Researcher: The target is a transcriptional regulator from Burkholderiaceae, possibly one domain of it: MRSDSTRFRIDPTPRRADGEYMAHARISANRADGSEYDVHMSGDLAGFELREDAIDYAKGWAQQWLHARFG

The starting antibody Fv, numbered sequentially along each chain, is: VH: EVQLVQSGAEVKKPGASVKVSCKASGYTFTKYIIHWVRQAPGQGLEWIGYIRPKRRKATYARKFQGRVTMTADTSTSTVYMELSSLRSEDTAVYYCARLGYSSRYSDDYWGQGTLVTVSS VL: DVQVTQSPSSLSASVGDRVTITCRSSQSFSLSYSNNKLSWYLHKPGKAPQLLIYEASNRASGVPDRFSGSGSGTDFTLTISSLQPEDFATYYCQQSILFILTFGQGTKVEIK

Predicted starting complex, target first:
Amino acid sequence: MRSDSTRFRIDPTPRRADGEYMAHARISANRADGSEYDVHMSGDLAGFELREDAIDYAKGWAQQWLHARFG
Amino acid sequence: EVQLVQSGAEVKKPGASVKVSCKASGYTFTKYIIHWVRQAPGQGLEWIGYIRPKRRKATYARKFQGRVTMTADTSTSTVYMELSSLRSEDTAVYYCARLGYSSRYSDDYWGQGTLVTVSS
Amino acid sequence: DVQVTQSPSSLSASVGDRVTITCRSSQSFSLSYSNNKLSWYLHKPGKAPQLLIYEASNRASGVPDRFSGSGSGTDFTLTISSLQPEDFATYYCQQSILFILTFGQGTKVEIK
Repeated sequence: MRSDSTRFRIDPTPRRADGEYMAHARISANRADGSEYDVHMSGDLAGFELREDAIDYAKGWAQQWLHARFG
Repeated sequence: EVQLVQSGAEVKKPGASVKVSCKASGYTFTKYIIHWVRQAPGQGLEWIGYIRPKRRKATYARKFQGRVTMTADTSTSTVYMELSSLRSEDTAVYYCARLGYSSRYSDDYWGQGTLVTVSS
Repeated sequence: DVQVTQSPSSLSASVGDRVTITCRSSQSFSLSYSNNKLSWYLHKPGKAPQLLIYEASNRASGVPDRFSGSGSGTDFTLTISSLQPEDFATYYCQQSILFILTFGQGTKVEIK
């Protein structure tokens, strides 16, 4: 668990669309040489009126995705 | 300043429905999610679901799926929770709440609660 | 589905005692990308639940410093350093994942 958690980063930056913040998660990791690569891109998840809600949703989604895969 | 004011106590028979209202004031109603939570006598707190008032889009706890409907009226800044096919175990105090989750949302705002009694 | 289990279910204590309540989630949260939405609530009959702790360790506005929260992953603790008469109540942990709330079963703190 610890090595998996230190390998992954979550970018929860929302997409703005149609007057709402769309939750979106980009999950990345580093190679042995230190370069970064994308592990998974969620696509659009759910819309919210507050940016902080979209960020919170995206973080939770990505954590569940990582848990289900690397658990 | 922020207030959630709920409708009054209800007494219902098994098989009926109840619709509890929650009127919000003191903030931009359409920006915030509203949760519904209940507590039956002698029992713990139980989450029912939440609604996004702007889009009128709700998510329900699996236990209540099929029996609960949440709606919102933006013109009156009011959300509603309707529970159908009532049973005696649905006797509870029902709360609406705008919950804090982070340093930006560290304050909770709860309605005063609505007692729903289901008895034959 | 996430399950949240509190321990103990009840306890008896005297004013001035140190009280510790634990909460275990069936789903682990990684600290590196944590969405650590674990909260602690105080609840008294006839009143709405009162938020004590949010994000595992932060006191909510107006909450006395005798209340503290700690923990990560699956294991979380609420500590009351010196129990006061107004602290006899039922305590709930609550985890939020994707805005889905899961409450622990509660811990009733009673006067000894």

Modeller: All structures and outcomes here come from computed predictions, not from measurements.

Researcher: What does proline in place of heavy Leu99, in CDR-H3, do?

Modeller: The mutant is expected to bind about as well as the start, so it is not kept. Neither side chain has a steady hold on the target.

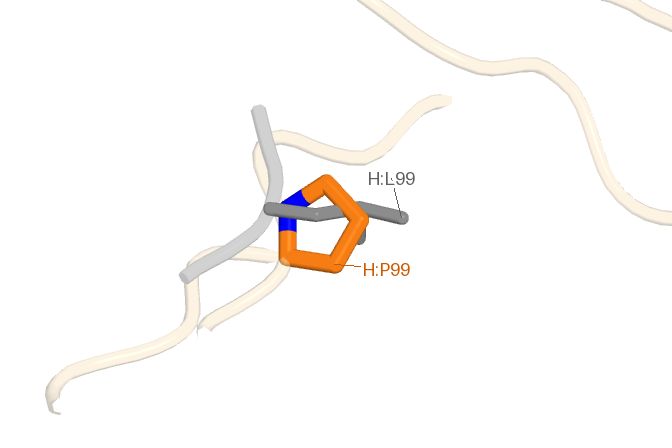
Proline in place of heavy Leu99, with the old side chain gray and the new orange; target residues, blue in close-ups, are too distant to appear. Each close-up shows one of several predicted models, with close polar atoms joined by dashes; some don't hold up in repeat predictions, and the text doesn't count them.

Researcher: And threonine in place of light Ser32, in CDR-L1?

Modeller: Predicted binding is much the same, and serine stays. It grazes target Ser5 and Thr6, while threonine grazes target Phe8 and Arg9, exchanging one marginal contact for another.

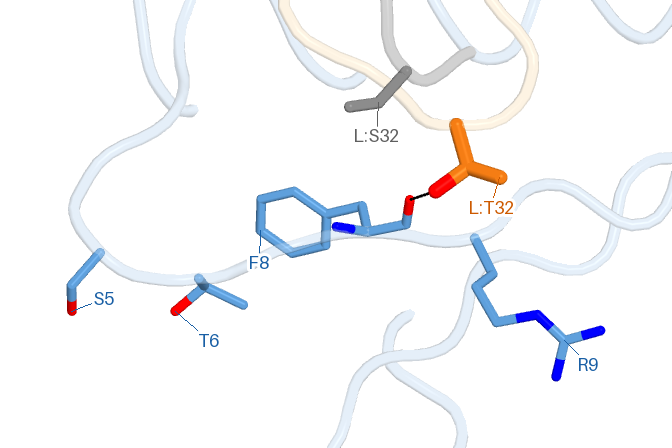
Threonine in place of light Ser32, with target Ser5, Thr6, Phe8 and Arg9.

Researcher: What about arginine in place of light Ser28, in the same loop?

Modeller: It is expected to be neither a stronger nor a weaker binder. Serine has no steady contact, and arginine gains a backbone hydrogen bond to target Gln63, apparently worth too little to matter. The start remains the best design so far.

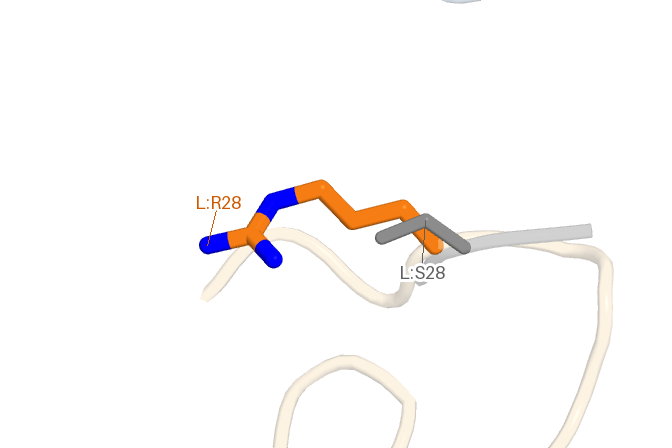
Arginine in place of light Ser28, with no target residue drawn.

Researcher: How does glycine in place of heavy Arg55, in CDR-H2, fare?

Modeller: This mutant is expected to be a weaker binder. Arginine forms salt bridges with target Glu20 and Glu49 and a hydrogen bond to the backbone of target Asp18, and glycine loses them all. Heavy Lys54 gains a bridge to target Glu49, while light Phe29 leaves target Gln63. The acidic patch probably needs arginine's reach and charge.

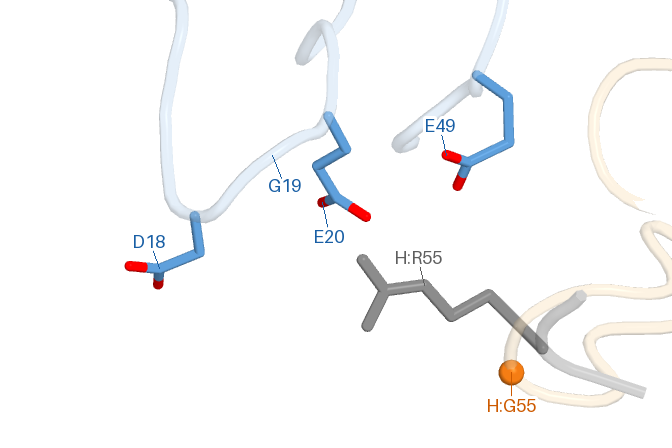
Glycine in place of heavy Arg55, with target Asp18, Gly19, Glu20 and Glu49.

Researcher: Suppose we have glutamate in place of heavy Lys31, in CDR-H1, and leucine in place of light Phe29, in CDR-L1?

Modeller: Expected binding is about unchanged, and neither is kept. Glutamate rests against target Leu50 as lysine does, suggesting that this contact does not depend on charge. Leucine only brushes target Gln63, where phenylalanine packs, and heavy Arg52 comes off target Phe48.

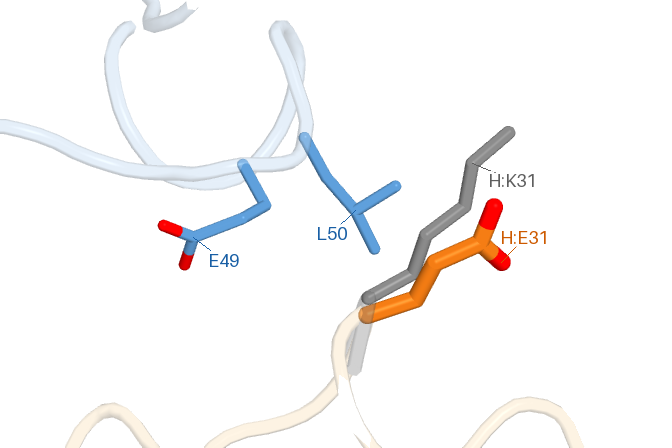
Glutamate in place of heavy Lys31, with target Glu49 and Leu50.

Researcher: What of alanine in place of heavy Ile33, in CDR-H1, with isoleucine in place of heavy Arg104, in CDR-H3?

Modeller: A weaker binder is expected. Alanine loses a faint contact with target Asp53, and the new isoleucine skims target Glu52, where arginine has no steady partner. These contacts explain little. Removing positive charge near an acidic surface might hurt, but the two substitutions cannot be separated.

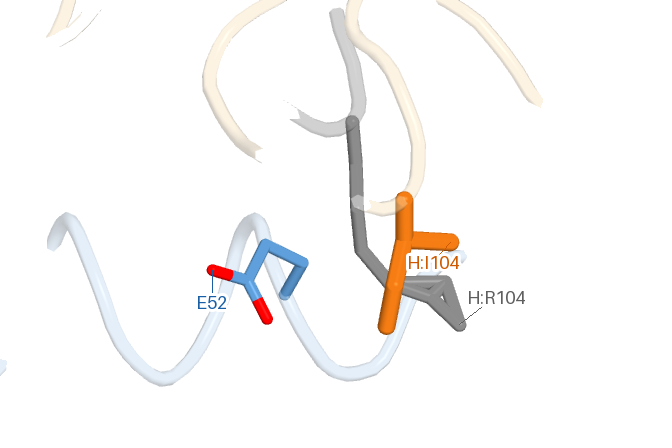
Isoleucine in place of heavy Arg104, with target Glu52.

Researcher: And phenylalanine in place of light Leu98, in CDR-L3?

Modeller: That is expected to be a weaker binder. Leucine lies against Tyr57, Gly60 and Trp61 on the target's helix. Phenylalanine keeps those neighbours and adds target Gln64, so lost contact is not the explanation. Perhaps the rigid ring fits the hollow over the glycine less comfortably.

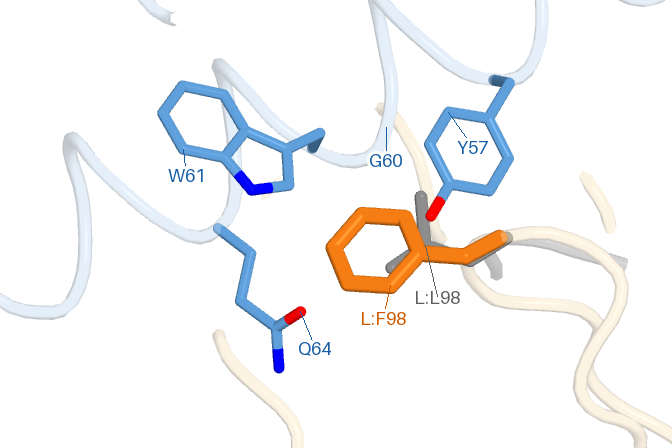
Phenylalanine in place of light Leu98, with target Tyr57, Gly60, Trp61 and Gln64.

Researcher: What happens with tryptophan in place of heavy Tyr105, in CDR-H3, and serine in place of light Phe29?

Modeller: The mutant is expected to be a far weaker binder. Beforehand, the tyrosine grazes target Glu52 and the phenylalanine leans on target Gln63. The mutant cannot be placed reliably on the target, so its contacts are unknown and neither substitution can be singled out.

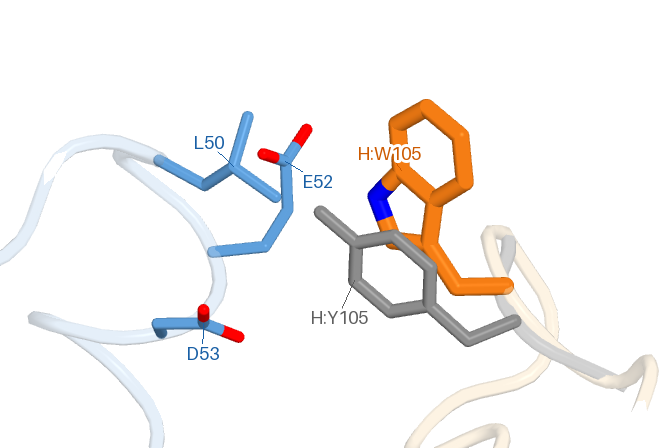
Tryptophan in place of heavy Tyr105, laid onto the earlier design's pose, with target Leu50, Glu52 and Asp53.

Researcher: How about glutamine in place of heavy Leu99, with tryptophan in place of light Tyr33, in CDR-L1?

Modeller: This one is expected to be a stronger binder, and it becomes the best design so far. Neither new residue has a steady contact, and tyrosine's packing against target Ile10 is lost. However, heavy Tyr101 and Ser102 gain hydrogen bonds to target Asp53 and Glu52, respectively. The benefit may be indirect, through how CDR-H3 settles, and belongs to the pair.

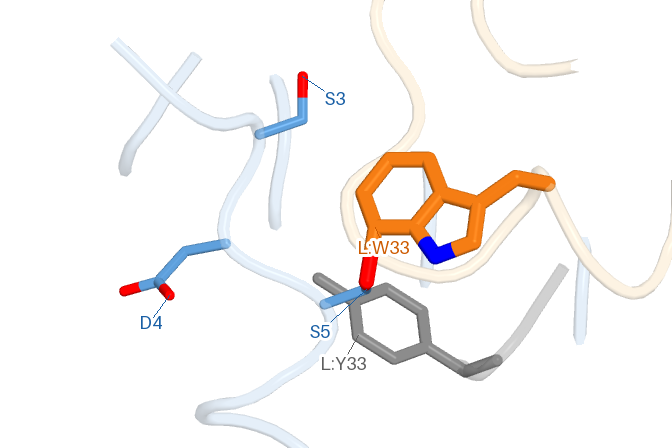
Tryptophan in place of light Tyr33, the old binder laid onto the new pose, with target Ser3, Asp4 and Ser5.

Researcher: On that design, what about leucine in place of heavy Asp107, in CDR-H3, and leucine in place of light Phe29?

Modeller: The prediction is a weaker binder, so both are dropped. Heavy position 107 has no steady contact either way, and light position 29 still meets target Gln63, but the pose shifts. Both new hydrogen bonds go, and heavy Tyr32 leaves target Leu50. Heavy Tyr101 moves to target Leu50 and Glu52, and heavy Ile33 meets target Phe48, apparently without compensating.

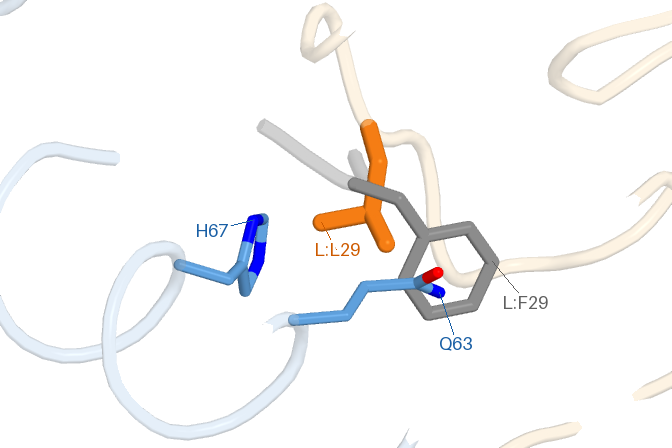
Leucine in place of light Phe29, with target Gln63 and His67.

Researcher: And arginine in place of heavy Tyr105?

Modeller: It is expected to be a stronger binder and is carried forward as the best design so far. Tyrosine here lies against target Leu50 and Glu52, whereas arginine forms a salt bridge with target Asp53. Pairing charges on this acidic stretch of helix seems to outweigh a lost backbone hydrogen bond between light Ser30 and target Ser5.

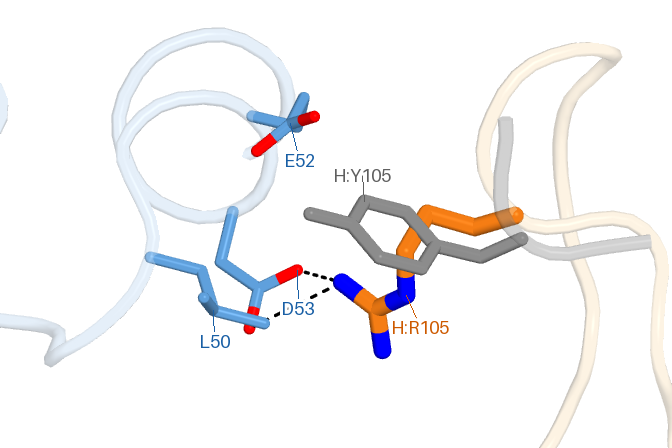
Arginine in place of heavy Tyr105, with target Leu50, Glu52 and Asp53.

Researcher: What comes of arginine in place of heavy Tyr32, in CDR-H1, and tyrosine in place of light Leu98?

Modeller: Together they are expected to make a weaker binder. Each keeps its target neighbours, and light Gln27 gains a hydrogen bond to target Gln64. But heavy Tyr101 and Arg105 both lose their bonds to target Asp53, and heavy Lys31 leaves target Leu50, which may explain the drop. It echoes the phenylalanine result at light 98, though either substitution could be responsible.

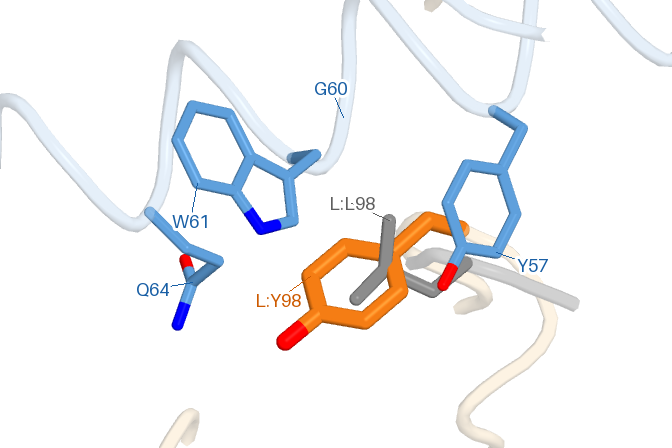
Tyrosine in place of light Leu98, with target Tyr57, Gly60, Trp61 and Gln64.

Researcher: How does serine in place of light Gln27, in CDR-L1, do?

Modeller: It is expected to be a weaker binder. Glutamine lies along target Gln63 and His67, and serine, probably too short, holds neither. Light Phe29 picks up contact with target Gln64, but that seems not to be enough.

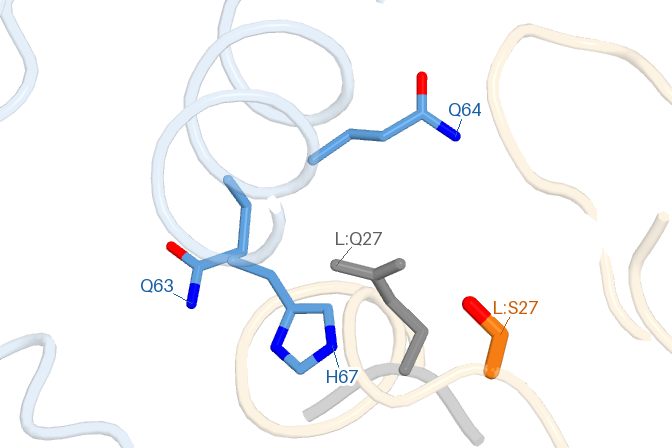
Serine in place of light Gln27, with target Gln63, Gln64 and His67.

Researcher: And serine in place of heavy Arg52, in CDR-H2?

Modeller: A far weaker binder is expected. Arginine bridges target Glu20 and Glu49, hydrogen bonds to the backbone of target Gly47, and packs against that glycine and target Phe48. Serine does none of this. The pose shifts, and heavy Lys31 and Tyr32 leave target Leu50. New contacts form, including a bridge from heavy Lys54 to target Glu20, but the arginine looks like an anchor they cannot replace.

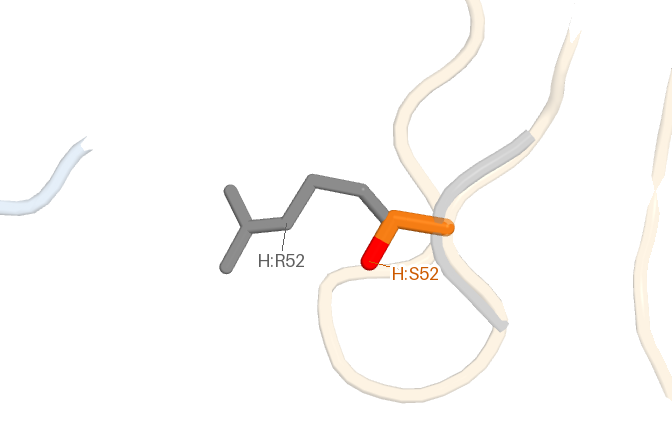
Serine in place of heavy Arg52, the old binder laid onto the new pose, with no target residue near enough to draw.

Researcher: What about tryptophan in place of heavy Lys31, with glutamine in place of light Ile97, in CDR-L3?

Modeller: This mutant is expected to be a far weaker binder. Heavy position 31 moves from target Leu50 to Glu49, and glutamine trades isoleucine's packing against target Gly60 and Gln64 for a hydrogen bond to the latter. In a shifted pose, CDR-H3 gains contacts with target Asp53 and Asp56, but heavy Arg52 loses its packing against target Phe48 and its bridge to Glu49, and heavy Arg55 its bond to target Asp18. Disturbing those arginines is a plausible cause, whichever substitution triggers it.

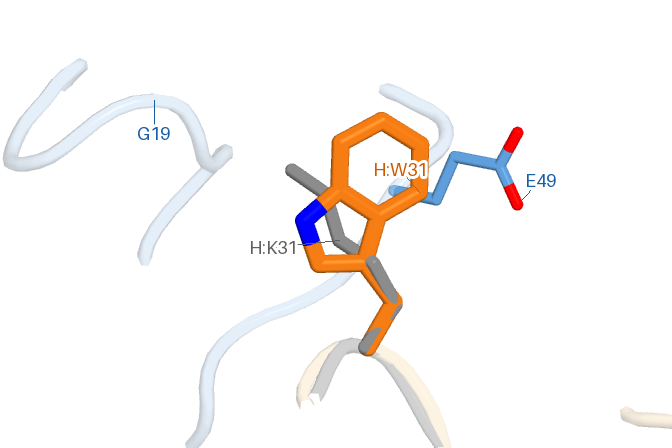
Tryptophan in place of heavy Lys31, the old binder laid onto the new pose, with target Gly19 and Glu49.

Researcher: Which design is best overall?

Modeller: The one with glutamine in place of heavy Leu99, arginine in place of heavy Tyr105 and tryptophan in place of light Tyr33: VH: EVQLVQSGAEVKKPGASVKVSCKASGYTFTKYIIHWVRQAPGQGLEWIGYIRPKRRKATYARKFQGRVTMTADTSTSTVYMELSSLRSEDTAVYYCARQGYSSRRSDDYWGQGTLVTVSS VL: DVQVTQSPSSLSASVGDRVTITCRSSQSFSLSWSNNKLSWYLHKPGKAPQLLIYEASNRASGVPDRFSGSGSGTDFTLTISSLQPEDFATYYCQQSILFILTFGQGTKVEIK

It is expected to be a stronger binder than the start, with moderate confidence in its modelled interface. In this complex, light Trp33 does settle against target Ile10, Lys59, Ala62 and Gln63.

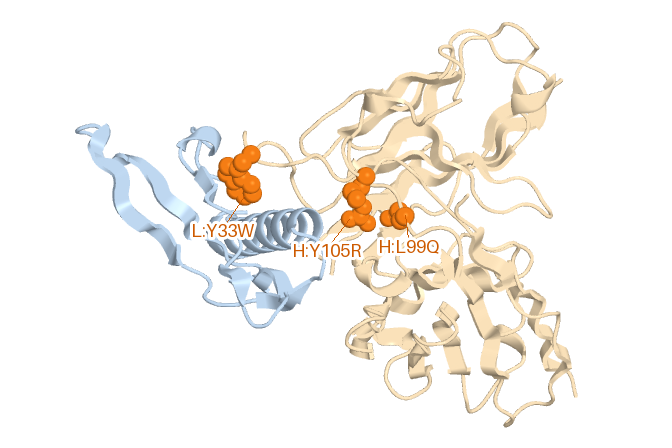
The whole final complex, target pale blue and binder pale orange, with side chains that differ from the start as orange spheres.

Researcher: So what does this target want from a binder?

Modeller: The predictions favor long, positive side chains facing its acidic residues: heavy Arg52 at target Glu20 and Glu49, heavy Arg55 at target Glu20, and heavy Arg105 at target Asp53, which heavy Tyr101 also hydrogen bonds. Light Lys37 pairs with target Asp56, though no mutant tests it.

Along the target's helix, they favor aliphatic light Leu98, flanked by hydrophobic Ile97 and the untested Phe99, with light Gln27 long enough to reach target Gln63 and His67. They disfavor shortening that glutamine or the CDR-H2 arginines at 52 and 55, putting an aromatic ring at light 98, and gaining new contacts at the cost of the established pose.